Engineer: A tryptophan on a strand stands out at this site, which also takes in helices and loops. The target is a helix-turn-helix type 11 domain-containing protein from Halobacteriales, and the binder is an antibody Fv.

Target: MPGRTPSTSTDDVLAIFEDNSDKCEPFTAPQIAKQLQTDIHRNTARNYLQDLESIGELRTKKVGSGRVWWRPCK

Starting design: VH: EVQLVQSGGGLVQPGRSLRLSCTASGFTFSDSDISWVRQAPGKGLEWVGFIRYKDNNYTTEYAASVKGRFTISRDDSKSIAYLQMNSLKTEDTAVYYCTRSLVSFDYWGQGTLVTVSS VL: DVVMTQSPLSLPVTPGEPASISCRSSQSVVTPGGYTHLDWYLQKPGQSPQLLIYLVSRRASGVPDRFSGSGSGTDFTLKISRVEAEDVGVYYCMQTTYNYPFTFGPGTKVDIK

Analyst: Every structure and binding effect here is computed from a model's assessment of the interface, not measured. H: and L: mark the antibody's heavy and light chains, and target residues have no prefix. Numbering is sequential along each chain.

Engineer: What do H:Tyr53 to His, L:Pro32 to Val, L:Gly33 to Glu and L:Tyr35 to Phe mean for predicted binding?

Analyst: Decline. Neither design docks reliably, so contacts cannot explain it. The start remains the reference, meaning the best so far, on which each new design is built.

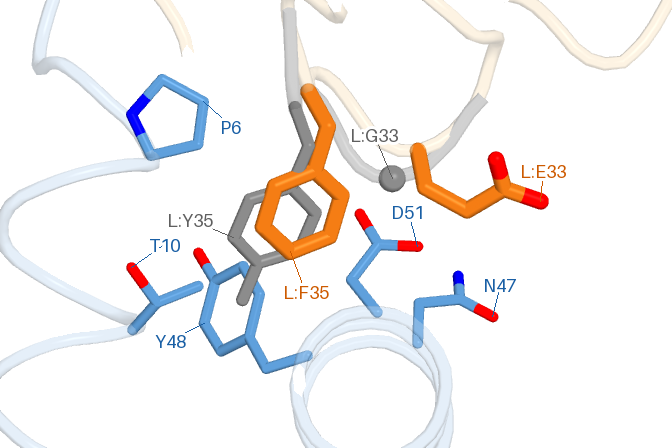
L:Tyr35 to Phe and L:Gly33 to Glu near Thr10, Tyr48 and Asp51, with the old binder overlaid on the new pose, old side chains gray, new ones orange and target residues blue. Here and below, any dashes link polar atoms that lie close in one sampled model; the discussion ignores those that don't recur across predictions.

Engineer: H:Arg52 to Asn, L:Leu55 to Thr and L:Val56 to Ile would impair recognition. True?

Analyst: True, as predicted. The placement is uncertain before and after, leaving the cause open. The reference stays.

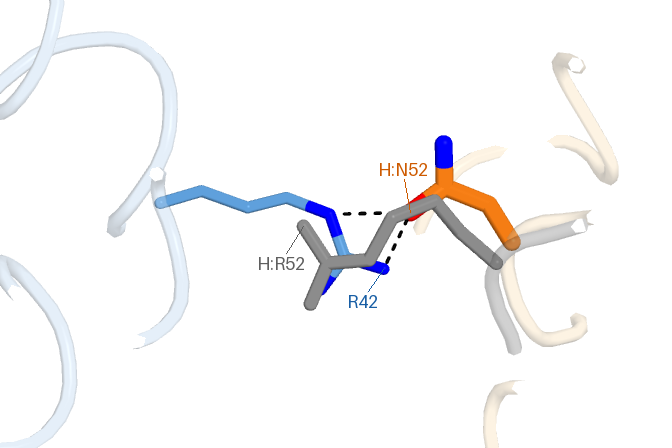
H:Arg52 to Asn near Arg42, with the old binder overlaid on the new pose.

Engineer: What is the expected effect of L:Tyr98 to Ser?

Analyst: It is expected to diminish binding, so the tyrosine stays. CDR-L3 loses an aromatic ring, but there is no dependable pose to interpret.

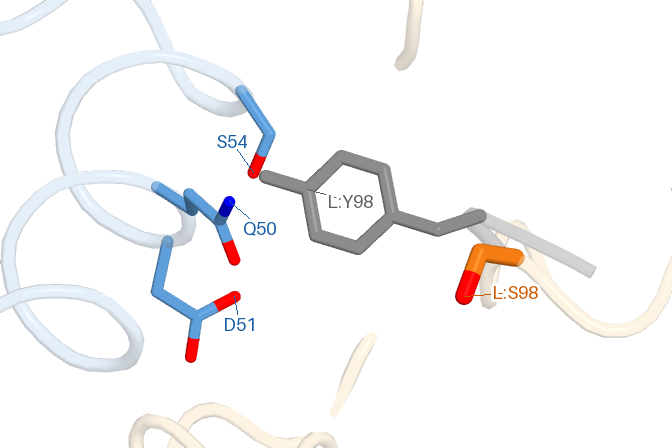
L:Tyr98 to Ser beside Gln50, Asp51 and Ser54.

Engineer: Give me a verdict on the predicted consequence of H:Leu102 to Gln.

Analyst: Improvement. The antibody now takes a credible pose, with this CDR-H3 glutamine hydrogen-bonding to Glu53. An amide probably suits that acidic neighbour better than a hydrocarbon does. This becomes the reference.

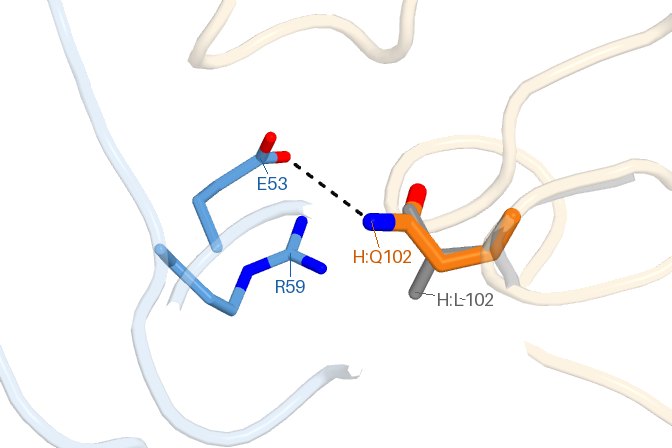
H:Leu102 to Gln near Glu53 and Arg59.

Engineer: Would H:Asp31 to Glu, L:Pro32 to Lys and L:Leu55 to Asn impair recognition?

Analyst: Yes, severely, in the prediction. In the reference, H:Asp31 holds Arg59 through a salt bridge and a backbone hydrogen bond, L:Pro32 rests against Asn47, and L:Leu55 against Ile55. The new design has no reliable placement, and no single mutation can be blamed. None is kept.

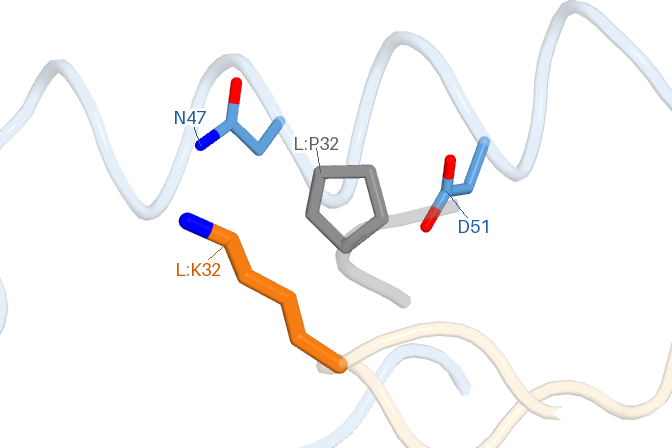
L:Pro32 to Lys near Asn47 and Asp51.

Engineer: Briefly, what should I expect from L:Tyr35 to Leu?

Analyst: It is expected to enhance binding, and it is carried forward. The CDR-L1 tyrosine hydrogen-bonds to Thr10 and lies against Thr10, Asp51 and Ile55. Leucine gives up Thr10, keeps the other two and adds a backbone hydrogen bond to Asp51.

The smaller side chain may let the interface resettle. H:Tyr53 now meets Glu53, L:Tyr98 bonds to Ser54, and a backbone bond to Asp51 passes from L:Gly33 to L:Gly34. In exchange, H:Gln102 loses its bond to the Glu53 side chain, and L:Thr31 its packing against Asp51.

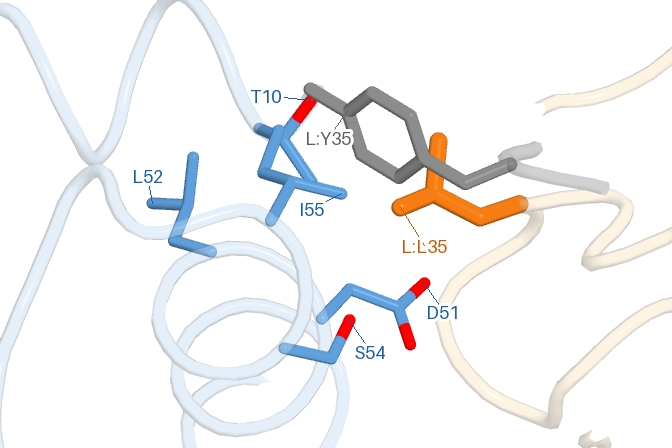
L:Tyr35 to Leu among Thr10, Asp51 and Ile55.

Engineer: Sum up the predicted consequence of L:Thr31 to Ser, L:Gly33 to Tyr and L:Gly34 to Ser.

Analyst: A steep decline. The hydrogen bonds from L:Thr31 and L:Gly34 to Asp51 vanish, and the antibody sits differently, with the new tyrosine against Thr10 and Ile55. The loop may need its glycines to fit around Asp51, though the mutations are not separated. The reference stands.

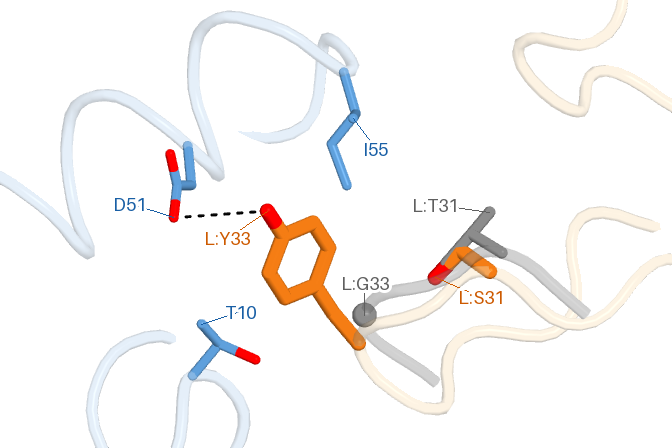
L:Gly33 to Tyr and L:Thr31 to Ser near Thr10, Asp51 and Ile55, with the old binder overlaid on the new pose.

Engineer: H:Asn57 to Asp, H:Gln102 to Gly and H:Val103 to Ala would impair recognition. True?

Analyst: Not true; predicted recognition improves. H:Asp57 trades a bond to the Lys62 backbone for a salt bridge with Arg67. H:Gly102 gives up a bond to the Glu53 backbone, while H:Ala103 leaves Ile55 to nestle against Ser54, bonding backbone to backbone. Elsewhere, H:Asp55 shifts its packing from Trp70 to Lys61, and L:His37 loses a bond to Ser54. The new charge or the slimmer CDR-H3 could be responsible, and all three mutations are kept.

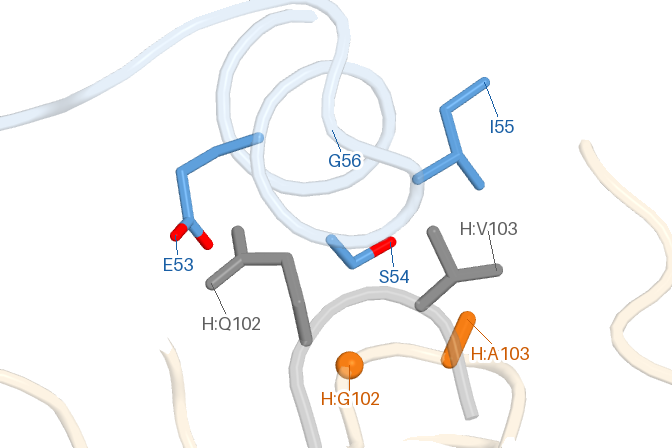
H:Val103 to Ala and H:Gln102 to Gly beside Glu53, Ser54 and Ile55.

Engineer: What is expected of H:Ser101 to Arg, H:Ser104 to Ala, L:His37 to Leu and L:Phe102 to Tyr?

Analyst: Enhanced binding is expected, making this the reference. Arginine reaches the Ser54 backbone with a hydrogen bond, where serine has no lasting contact. L:Leu37 only grazes the target, as histidine does, and the other two positions have no stable contact either way. H:Asp55 regains Trp70 and H:Ala103 moves from Ser54 to Ile55, while the H:Asp57 salt bridge goes. Arginine's reach plausibly helps, but this design does not isolate it.

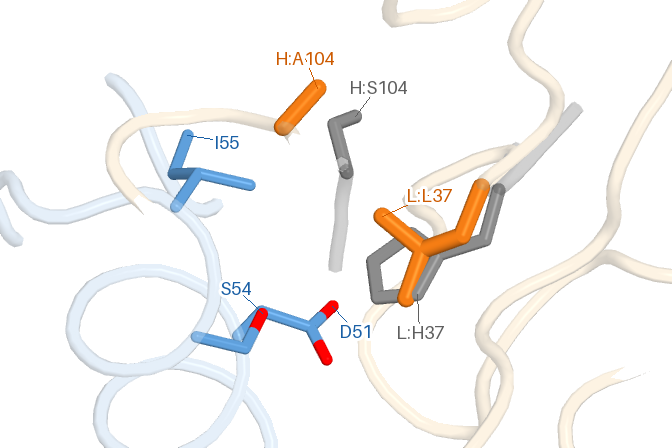
L:His37 to Leu and H:Ser104 to Ala near Asp51, Ser54 and Ile55.

Engineer: What is the predicted effect of L:Pro32 to Tyr?

Analyst: Negligible. Either ring lies against Asn47. H:Ala103 loses Ile55 and L:Leu35 its backbone bond to Asp51, with little net consequence. Proline stays.

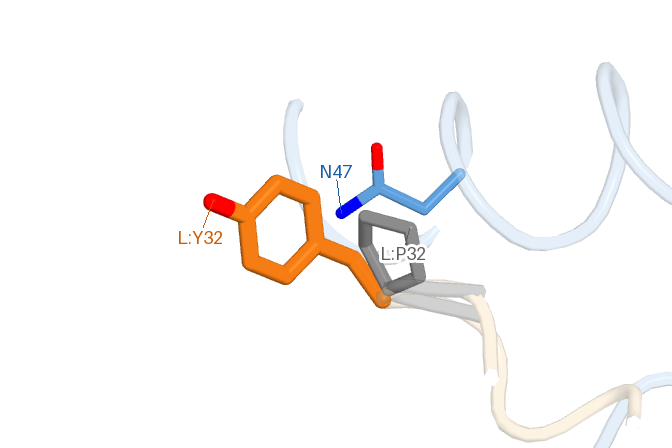
L:Pro32 to Tyr beside Asn47.

Engineer: Is it true that H:Arg101 to Phe would impair recognition?

Analyst: True, by the prediction. Phenylalanine only brushes Ser54, and its ring cannot replace arginine's hydrogen bond to that backbone. This suggests the position needs a long donor more than mere bulk. Arginine stays.

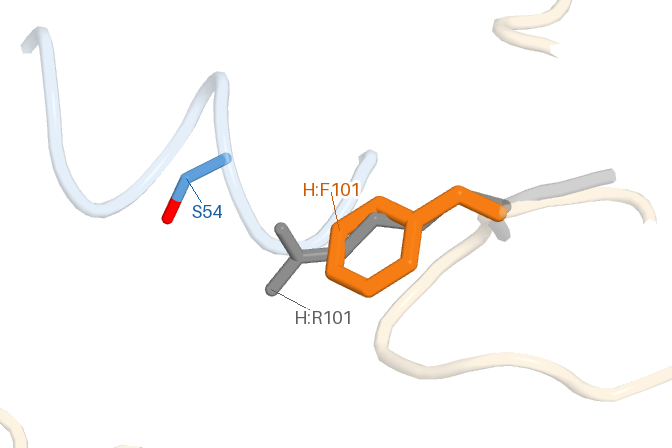
H:Arg101 to Phe beside Ser54.

Engineer: I need a short answer on H:Asp55 to Gln, H:Ala103 to Val, L:Leu35 to Ala and L:Tyr98 to Leu.

Analyst: They are expected to diminish binding greatly, and are dropped. No convincing pose remains. The design removes the charge that pairs H:Asp55 with Lys61 and alters two side chains touching Ile55. It also removes L:Tyr98, which lies against Gln50 and Ser54 and hydrogen-bonds to Asp51, Ser54 and the backbone of Gln50 and Asp51. Any of these could matter.

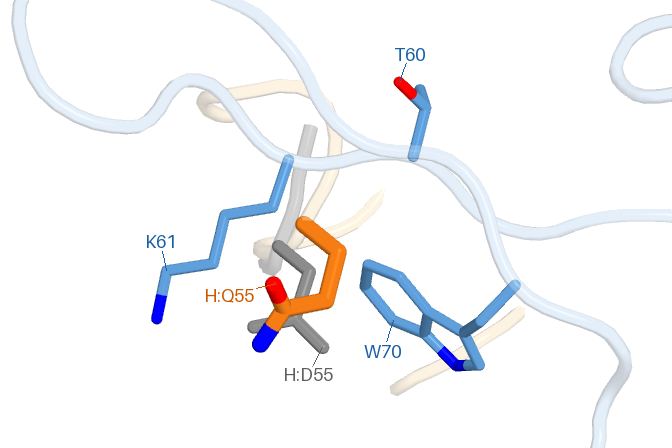
H:Asp55 to Gln near Thr60, Lys61 and Trp70, overlaid on the reference pose.

Engineer: A verdict on the predicted change with L:Pro32 to Ala?

Analyst: None, essentially. Alanine touches Asn47 just as proline and tyrosine do, so this contact seems tolerant of size. The reference is unchanged.

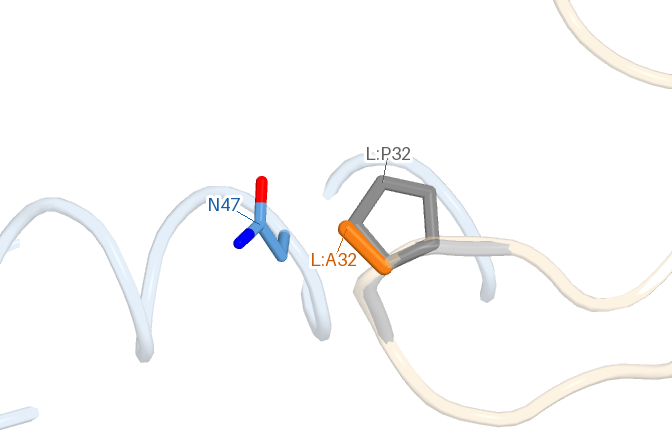
L:Pro32 to Ala beside Asn47.

Engineer: H:Asp55 to Glu, H:Asn56 to Ile, H:Asp57 to Thr and L:Tyr98 to Leu would impair recognition. True?

Analyst: True, predicted recognition is impaired. H:Glu55 still lies against Lys61 and Trp70 but forms no salt bridge. H:Ile56 loses asparagine's bond to Arg67 and only skims Thr60, while H:Thr57 and L:Leu98 make no lasting contact. H:Arg52 gains a salt bridge with Glu53, H:Asp33 no longer sits close to that like charge, and H:Ala103 swaps packing for a backbone bond with Ile55. The lost polar contacts apparently outweigh those gains, and the reference holds.

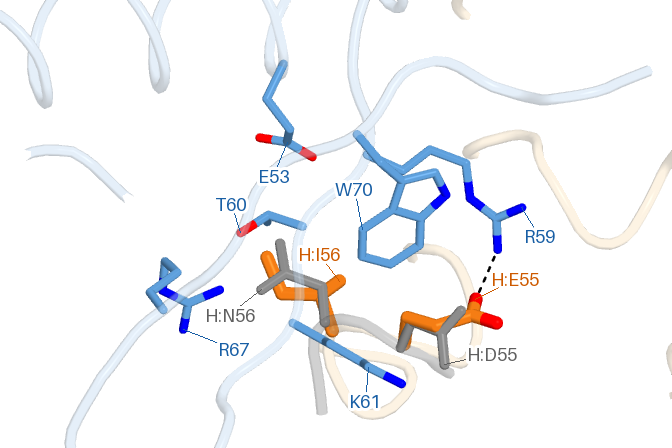
H:Asp55 to Glu and H:Asn56 to Ile among Thr60, Lys61, Arg67 and Trp70.

Engineer: What is the expected effect of H:Asn56 to Tyr, L:Gly34 to Arg and L:Leu55 to Pro?

Analyst: Much weaker binding is expected, so none is adopted. The docking becomes uncertain. Tyrosine replaces the amide that bonds to Arg67, arginine adds bulk near Asp51, and proline replaces a leucine touching Ile55. Each is a plausible cause.

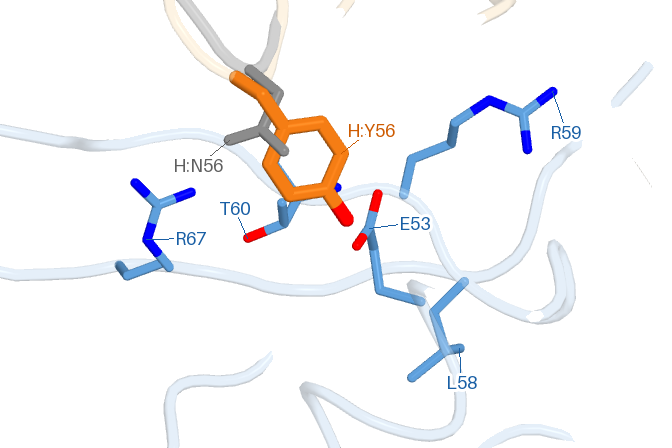
H:Asn56 to Tyr near Glu53, Thr60 and Arg67, overlaid on the reference pose.

Engineer: Describe the predicted consequence of H:Asp57 to Ser.

Analyst: Neutral. In this reference the aspartate only grazes Lys62 and Arg67, so there is probably little to lose. Serine makes no stable contact, and H:Asp55 loses its packing against Lys61. Aspartate stays.

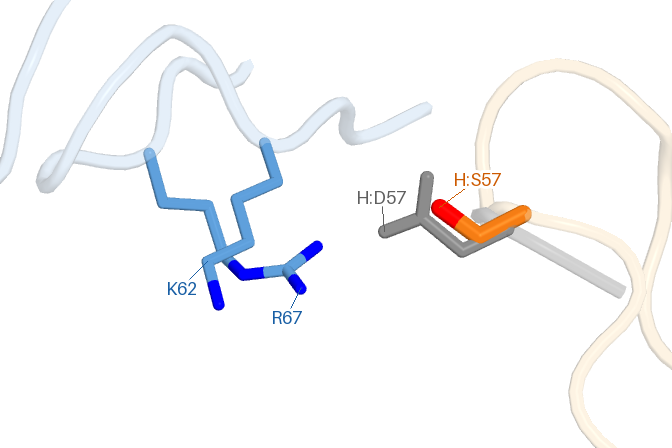
H:Asp57 to Ser near Lys62 and Arg67.

Engineer: Would H:Tyr53 to Asp, H:Asp55 to Met, L:Gly33 to Gln and L:Leu37 to Pro impair recognition?

Analyst: Yes, the predicted loss is large, and the reference stays. No trustworthy pose emerges. H:Tyr53 normally lies against Glu53 and Arg59, bonding to Glu53 and the Thr60 backbone. Aspartate there might repel Glu53, and methionine cannot form the Lys61 salt bridge. The light-chain positions make only glancing contact, but their mutations could distort CDR-L1.

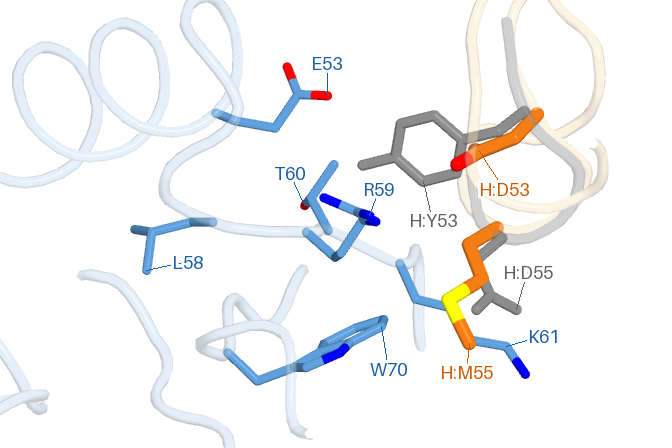
H:Asp55 to Met and H:Tyr53 to Asp near Glu53, Arg59, Lys61 and Trp70, overlaid on the reference pose.

Engineer: What should I expect from H:Tyr53 to Phe, L:Pro32 to Leu and L:Gly34 to Asn?

Analyst: Sharply diminished binding is expected, and they are not kept. The placement is again unreliable. Phenylalanine lacks tyrosine's hydrogen-bonding hydroxyl, and asparagine may crowd the loop near Asp51. Since L:Pro32 tolerates alanine and tyrosine, those two are the likelier causes, though neither is isolated.

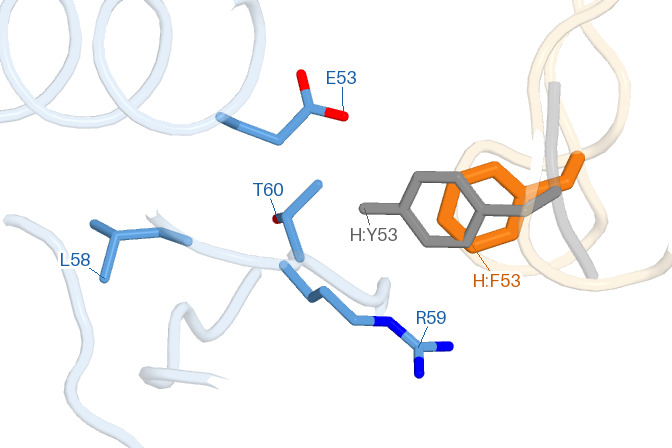
H:Tyr53 to Phe beside Glu53, Arg59 and Thr60.

Engineer: Which design is best overall?

Analyst: The one carrying H:Asn57 to Asp, H:Ser101 to Arg, H:Leu102 to Gly, H:Val103 to Ala, H:Ser104 to Ala, L:Tyr35 to Leu, L:His37 to Leu and L:Phe102 to Tyr. It is predicted to bind far better than the start, with moderate confidence in its interface.

Final design: VH: EVQLVQSGGGLVQPGRSLRLSCTASGFTFSDSDISWVRQAPGKGLEWVGFIRYKDNDYTTEYAASVKGRFTISRDDSKSIAYLQMNSLKTEDTAVYYCTRRGAAFDYWGQGTLVTVSS VL: DVVMTQSPLSLPVTPGEPASISCRSSQSVVTPGGLTLLDWYLQKPGQSPQLLIYLVSRRASGVPDRFSGSGSGTDFTLKISRVEAEDVGVYYCMQTTYNYPYTFGPGTKVDIK

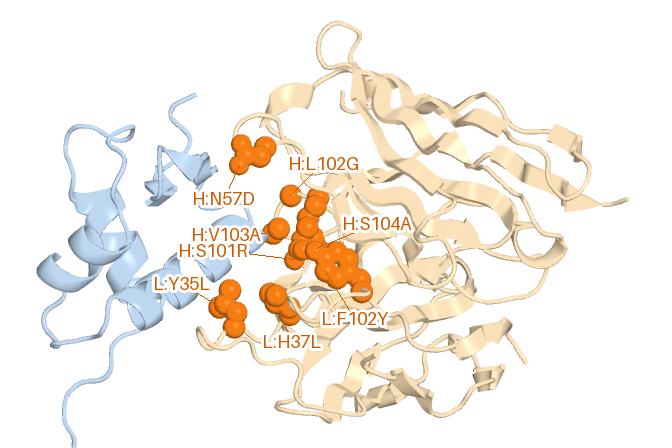
The whole final complex, with the target pale blue, the binder pale orange and side chains that differ from the start as orange spheres.

Engineer: What does this target want from a binder?

Analyst: Along the helix from Asn47 to Ile55, the predictions favor hydrogen bonds beside a small hydrophobic patch. L:Tyr98 engages Gln50, Asp51 and Ser54, L:Thr31 offers Asp51 a hydroxyl, and the long donor H:Arg101 reaches the Ser54 backbone. The aliphatic L:Leu35, L:Leu55 and H:Ala103 cover Ile55.

Toward the strands, they favor a polar CDR-H2, with H:Tyr53 spanning Glu53, Arg59 and Thr60, the short acid H:Asp55 at Lys61 and Trp70, and the amide of H:Asn56 at Arg67. That evidence comes from combined mutations. L:Pro32 and H:Asp57 tolerate the single replacements tried, and H:Asp33 near Glu53 remains a possible, untested source of repulsion.

The predictions argue against phenylalanine in place of H:Arg101, tyrosine in place of L:Leu35, and removing L:Tyr98. Less certainly, they disfavor enlarging L:Gly33 or L:Gly34, putting proline at L:Leu37 or L:Leu55, and stripping CDR-H2 of its polar contacts.